# Designing a minibinder for Translation machinery-associated protein 22

A phenylalanine flanked by two glutamates places a hydrophobic ring amid negative charge on the target, Translation machinery-associated protein 22 from Schizosaccharomyces pombe.

Target sequence, possibly a single domain: MASQTIPKLKSVLYCDVCTLPVEYCEFEGTLKKCKEWLKSSHPDVYDKLYGEQDLSKDLENTLNVSGTKDSNAEEQPAKLTKEEKRVEREEAKRMASKVLIKTIERTKRKRVTTVQGLDAFGIETKKAAKMLANKFATGASVTKTADKKDEIVVQGDLNYDIFDFILEKFKEVPEDNIKIVEDTKSKKKQ

Starting binder, 81 residues: SYEIEENPRELIELAREIGGHYAKRLLEKMLEGGGYERMSEEEVRETLKKIYRWFKNHERGREIMKRLIRAFAEYFEEKNQ

In silico complex, binder last:
């Protein structure tokens, strides 16, 4: 039965699996168990939080997790072509790739922000540099690192703004794959 | 204290001391210009998620953020009564 009036609910619902409020279950690495618990225990809350997203993820999970089922269908294991195997390897590479955003000081008063790794997600580095230059009204160029990887160098201390820009404009880059590196030397001191 | 009713403001200050530039900016946003008192519960939640993701490989930061998440859950529960 649907609620006739939506009264203000009073208490915070904490997940029995991760002990955080149910809106935060993604952070403990137990999300699957958390969602299973929530679905069985409070299906109305589950539908409110995950209804639309879970339908999309269920389709994706069926393809991904059931990939073993599809593969283990044992119907046609030899049908994987060289192209299909190559696509599989490239997708795994993309899932493991990182976008690194780092602010460094070039000179005493000049900071730049570098962005590496967008090309692993199919983003053309020169196009991204132009977009960044336009968005932030500043200089942006593409250079090569010592490892011969492309990186974008944007004038200014813009690591926050670039993080948000990537999430907004480049949906193919998952948030978990973007890392802001504040100062690698300072990590050790903290 | 024995039962610590943690104040969101104090926890935000604590996280800010250990956060990097990105996390510091988001935490400062929650303190200035009326701060989190002017933010909706959804806005606070989305902001906390961004900060927590920044800290996800920072053990001390993760623990502080869990405390902050719980503190805000209680804050909004009281506010919504």
């Amino acid at each position: 039965m649907a609620s006739q009036t939506i009264p203000k609910l009073k208490s915070v619902l904490y997940c029995d699996v991760c002990t955080l409020p149910v809106e935060y279950c993604e952070f403990e690495g137990t999300l699957k168990k958390c969602k299973e618990w929530l679905k069985s225990s409070h299906p109305d809350v589950y539908d409110k939080l995950y209804g639309e997203q879970d339908l999309s993820k269920d389709l994706e999970n069926t393809l991904n997790v059931s990939g073993t089922k599809d593969s283990n269908a044992e119907e046609q294991p030899a049908k994987l072509t060289k192209e299909e195997k190559r696509v599989e390897r490239e997708e795994a590479k993309r899932m493991a790739s990182k976008v690194l955003i780092k602010t460094i000081e070039r000179t005493k008063r000049k900071r730049v922000t570098t962005v590496q790794g967008l090309d692993a997600f199919g983003i053309e580095t020169k196009k991204a540099a132009k977009m960044l230059a336009n968005k932030f009204a500043t200089g942006a160029s593409v250079t090569k690192t010592a490892d011969k990887k492309d990186e974008i160098v944007v004038q200014g201390d813009l690591n926050y703004d670039i993080f948000d820009f990537i999430l907004e404009k480049f949906k193919e880059v998952p948030e978990d794959n973007i890392k802001i590196v504040e100062d690698t030397k300072s990590k050790k001191k903290q | 204290s024995y039962e610590i009713e943690e104040n969101p403001r104090e926890l935000i200050e604590l996280a800010r001391e250990i956060g990097g530039h990105y996390a510091k900016r988001l935490l400062e946003k929650m303190l200035e210009g009326g701060g989190y008192e002017r933010m909706s519960e959804e806005e606070v939640r989305e902001t906390l998620k961004k900060i927590y993701r920044w800290f996800k490989n920072h053990e001390r930061g993760r623990e502080i953020m869990k405390r902050l998440i719980r503190a805000f859950a209680e804050y909004f529960e009281e506010k919504n009564q």

Every structure and every verdict on binding here comes from computation, not experiment. Each variant is made from and compared with the template, the best design so far. The starting binder has no reliable placement on the target.

1. What does Y22F + R45V + N57Y do, at binder positions with no assignable contacts? Predicted binding stays equally poor. The added hydrophobic character yields no dependable binding mode.

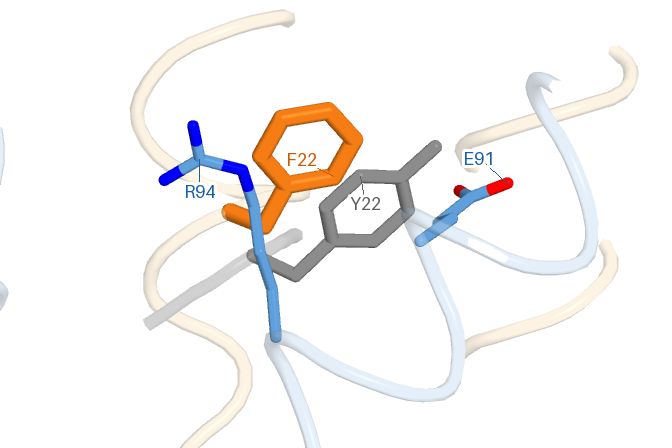
Binder substitution Y22F, with the old side chain in gray, the new one in orange, and target E91 and R94 in blue. Here and below, any dashes link polar atoms that lie close in one sampled model; only those that persist from model to model count as bonds in the text.

2. How does H21N + K49W + R53K + R70T, spread over three helices, fare? It is just as poor a predicted binder as the start, and its placement remains uncertain.

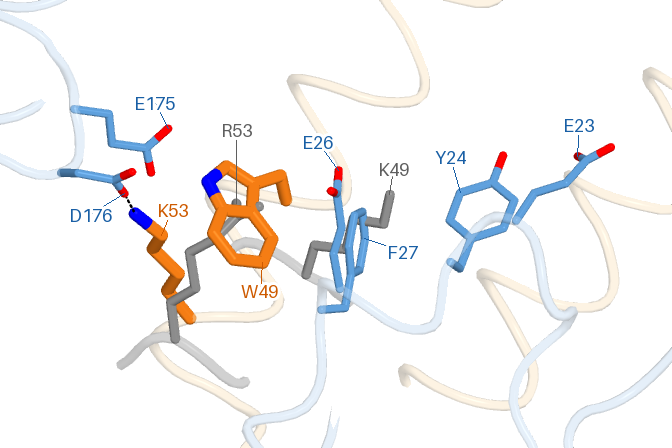
K49W and R53K with target E23, Y24, E26, F27, E175 and D176.

3. What comes of H21S + L48M + K56R, in helices 2 and 3? The prediction is no better. Removing a ring and making two conservative swaps leaves the interface undefined.

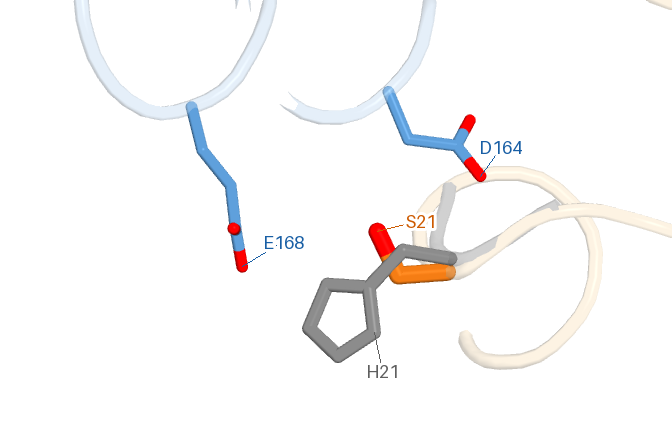
H21S with target D164 and E168.

4. What about G20M + H21S + K56R, which gives a loop glycine a side chain? Predicted binding is again unchanged, with no trustworthy contacts.

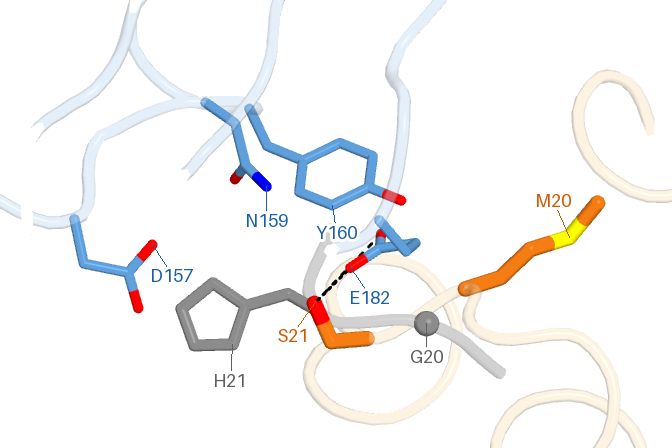
G20M and H21S with target D157, N159, Y160 and E182.

5. Does H21S + K24R + K56R + Y75M alter the picture? It is an equally poor predicted binder, still without a settled position, so the start remains the template.

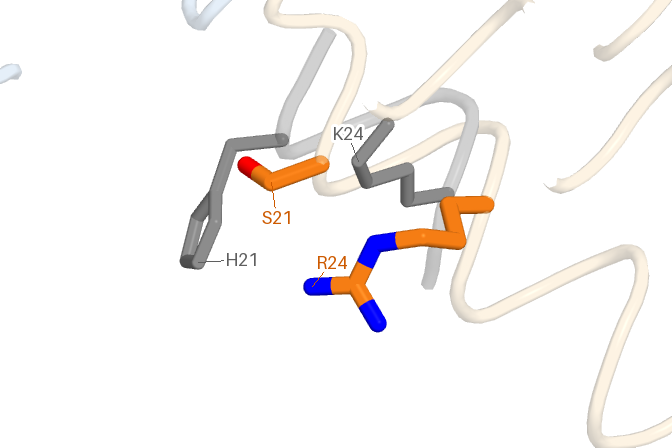
H21S and K24R, with no target residue near enough to draw.

6. What happens with E77V, which replaces a helix 4 glutamate that has no defined partner? The modelled interface improves greatly, and this variant becomes the template. V77 rests against target K10, S11 and V12. A compact hydrophobic side chain probably suits this loop better than a carboxylate, which is costly to bury.

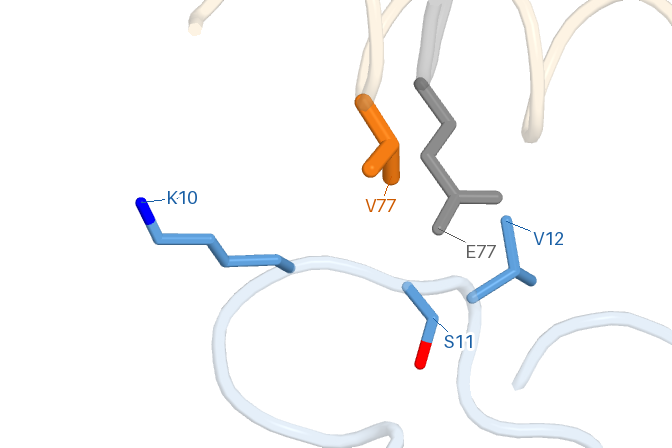
E77V with target K10, S11 and V12.

7. What does H21F + I69M + A73F + E74I do? Binder H21 touches target Y160, I69 meets P21, Y24 and F27, A73 meets V12 and P21, and E74 touches V12 and hydrogen-bonds to Y14. The variant is a far poorer predicted binder and is dropped. It can no longer be placed reliably. Crowding at 73 or losing the hydrogen bond could be responsible, but neither is isolated.

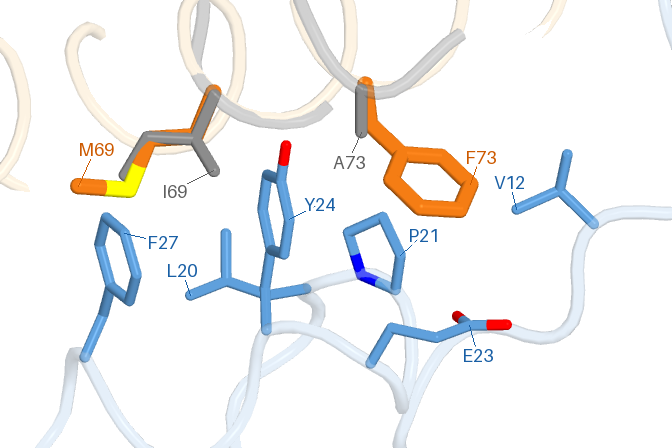
A73F and I69M with target V12, L20, P21, E23, Y24 and F27.

8. How does R53Y fare, given binder R53's salt bridge to target E175? The modelled interface holds about level, and the template stays. Y53 only grazes target E26, while binder K50 gains contact with E175 and other contacts come and go. The salt bridge appears replaceable.

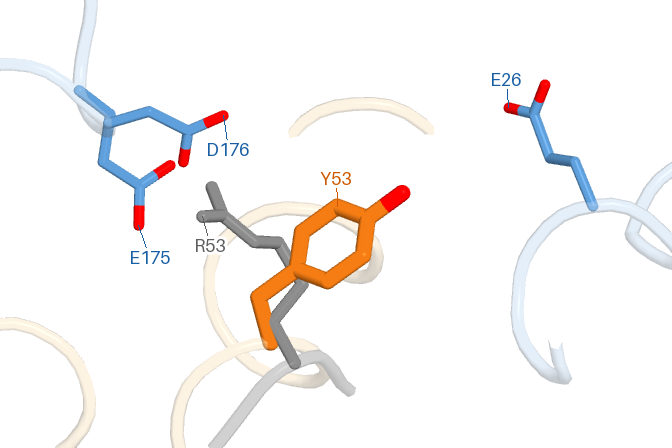
R53Y with target E26, E175 and D176.

9. What follows from Y22M + K49H + A73I + E74W? Binder Y22 lies against target F163, L167 and E175, K49 pairs with E26 and touches F27, and A73 and E74 share V12. The modelled interface deteriorates sharply, so the template is kept. No dependable placement survives. As in variant 7, position 73 grows and E74 is lost, although removing K49's charge may also matter.

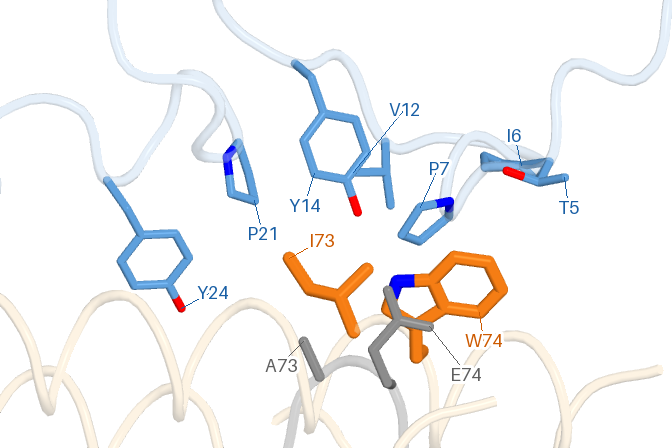
A73I and E74W with target residues including V12, Y14, P21 and Y24.

10. What is the effect of H21W + Y22H + L48F + R62K? Binder H21 and Y22 face the target's Y160 and F163 patch, L48 meets Y24 and F27, and R62 forms a salt bridge with E28. A far poorer predicted binder results, and it is set aside. Its contacts cannot be assigned. Larger side chains at 21 and 48 may fit badly, but any of the four could contribute.

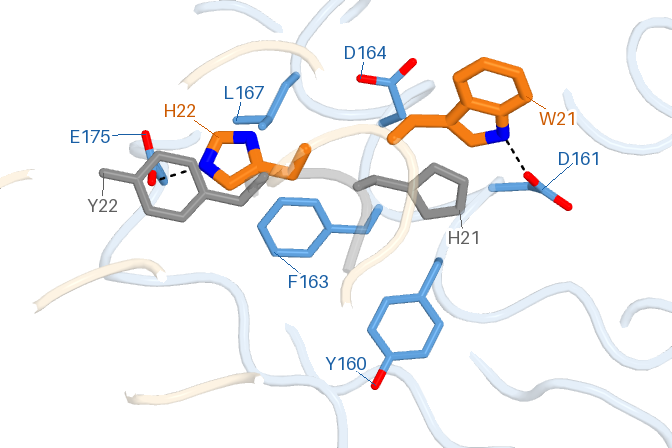
H21W and Y22H with target Y160, D161, F163, D164, L167 and E175.

11. What does V77A do, trimming the valine that meets target K10, S11 and V12? The modelled interface deteriorates, so valine stays. Alanine reaches only K10. Together with variant 6, this suggests that valine's branches supply useful packing beyond simply replacing a charge.

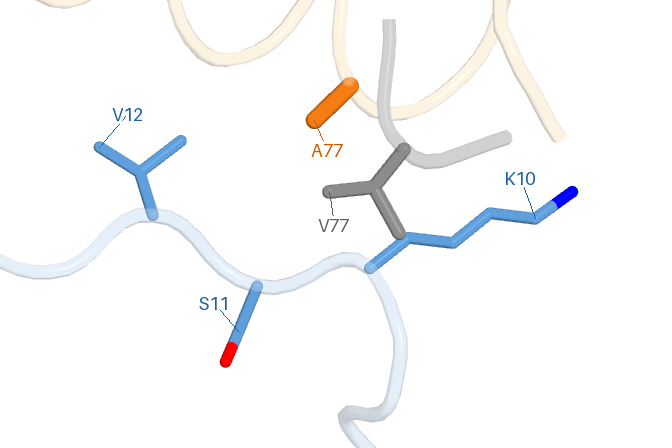
V77A with target K10, S11 and V12.

12. How does E13R + W54M + F72Y fare, at positions without lasting target contacts? Predicted binding is about the same, and the template stands. M54 brushes target Y160, while R13 and Y72 find no regular partner. The binder shifts, gaining backbone hydrogen bonds to target Y160 and D164 that perhaps offset contacts lost from helix 3.

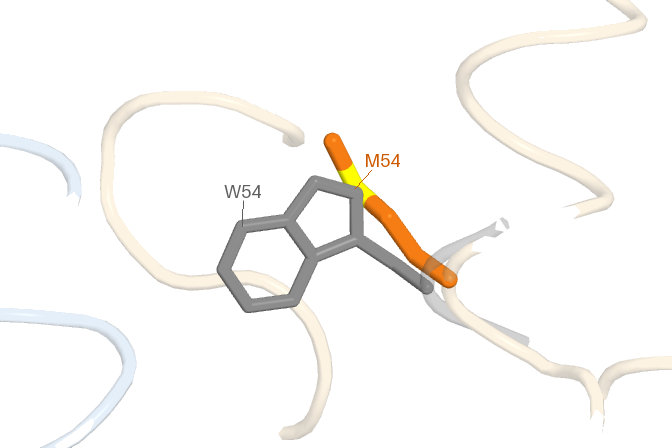
W54M, with no target residue near enough to draw.

13. And E13R + W54M + F55L + F76K, likewise at positions lacking persistent contacts? This is a better predicted binder and becomes the template. Of the new residues, only K76 reaches the target, lightly, at Y24. Binder R45 gains a salt bridge to target E26, a hydrogen bond to E23's backbone and contact with F27, while L48 and K49 lose some packing. Comparison with variant 12 points toward F55L or F76K without separating them.

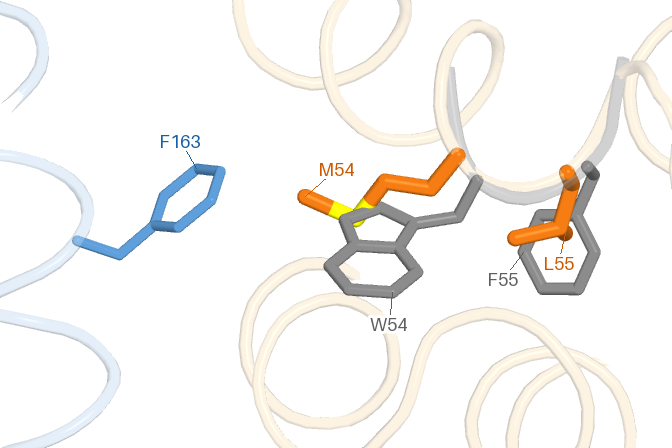
W54M and F55L with target F163.

14. What comes of L27M + K56R + F72Y, replacing residues with no consistent target partners? The modelled interface improves slightly, and all three are carried forward. Y72 skims target Y24, while M27 and R56 make no lasting contact. Binder R53 now pairs with target D176, K76 hydrogen-bonds to Y24, and K50 meets E175, so the benefit may be indirect.

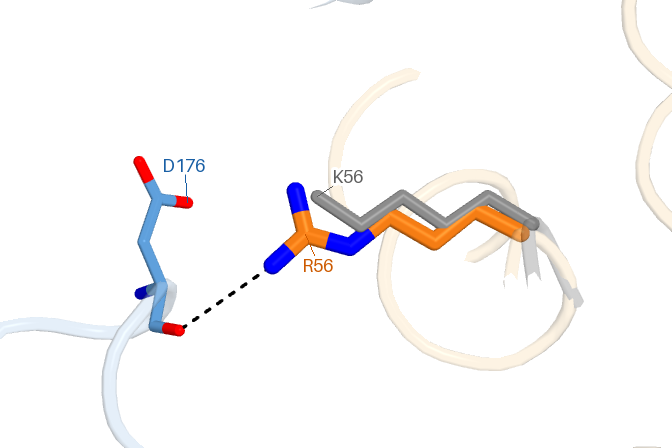
K56R with target D176.

15. Does R38Y + V44W + T47S matter, when none of the old residues regularly touches the target? It gives a poorer predicted binder and is not kept. The new residues also lack partners, but the binder shifts, and its R53, K66 and K76 lose salt bridges to target D176, E28 and E23. Altered packing within the binder is one possible cause.

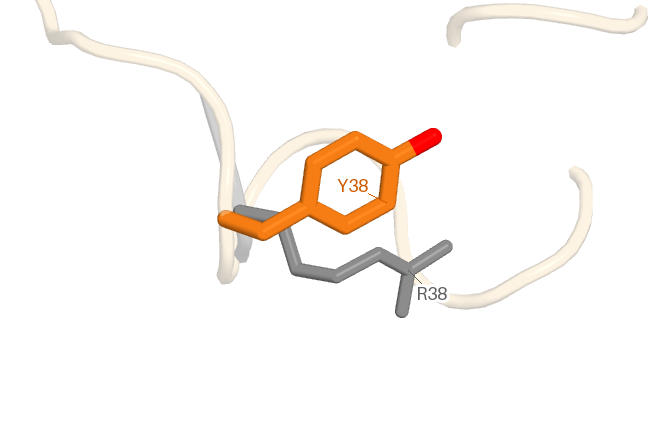
R38Y, with no target residue within drawing range.

16. What about N7M + L48M + G61L, where only L48 contacts the target, faintly, at F27? The modelled interface is roughly as good as before, and the template is retained. M48 settles against target Y24 and F27, and binder H21 reaches D157 and N159 as the binder shifts. Losses, including binder Y22's contact with target F163 and R53's bridge to D176, may cancel those gains.

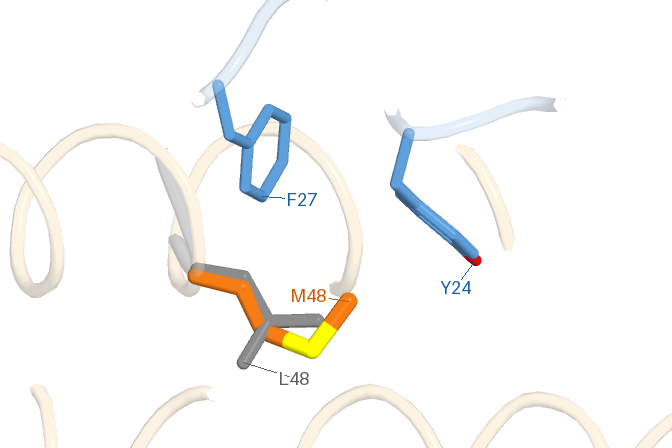
L48M with target Y24 and F27.

17. How does Y22I fare, replacing a ring that lies against target Y160 and F163? The modelled interface deteriorates, and tyrosine stays. The binder shifts, with I22 meeting target F163, E175 and I178 but not Y160. A flat ring probably spans the two aromatic residues better than a branched chain does.

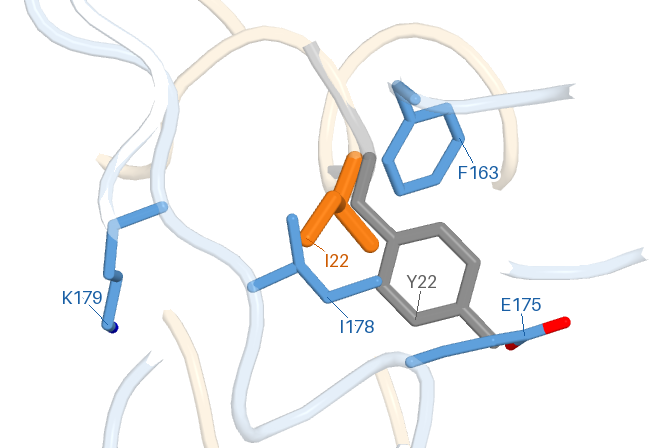
Y22I with target F163, E175, I178 and K179.

The best design is variant 14, which carries E13R + L27M + W54M + F55L + K56R + F72Y + F76K + E77V. It is a far better predicted binder than the start, with an interface modelled at moderate confidence.

Final sequence: SYEIEENPRELIRLAREIGGHYAKRLMEKMLEGGGYERMSEEEVRETLKKIYRMLRNHERGREIMKRLIRAYAEYKVEKNQ

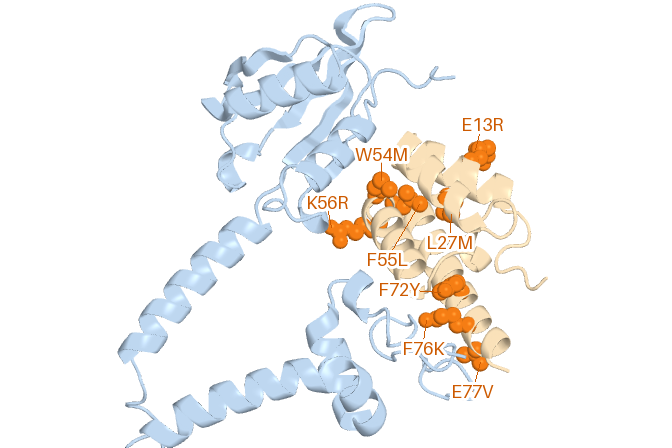
The final complex, with the target pale blue, the binder pale orange, and side chains that differ from the start as orange spheres.

What does this target want from a binder? The predictions favor hydrophobic packing along helix 4, most clearly valine at binder position 77 against target K10, S11 and V12. Binder A73 sits on target V12 and P21, and I69 covers L20, P21, Y24 and F27. On helix 2, they favor tyrosine over isoleucine at 22, facing target Y160 and F163.

Around these patches, the model pairs basic binder residues with target acids: R25 with D161, R45 and K49 with E26, R62 and K66 with E28, K76 with E23, and R53 with D176. Binder Y52, R70 and E74 add hydrogen bonds to target E28, T19 and Y14, respectively. Of these positions, only 53 is tested alone, and it tolerates tyrosine.

The predictions disfavor glutamate or alanine at 77. Less certainly, because the substitutions come in groups, they also disfavor enlarging 73 while replacing E74, putting a larger ring at 21, and remodelling positions 38, 44 and 47, even though those three lack direct contacts.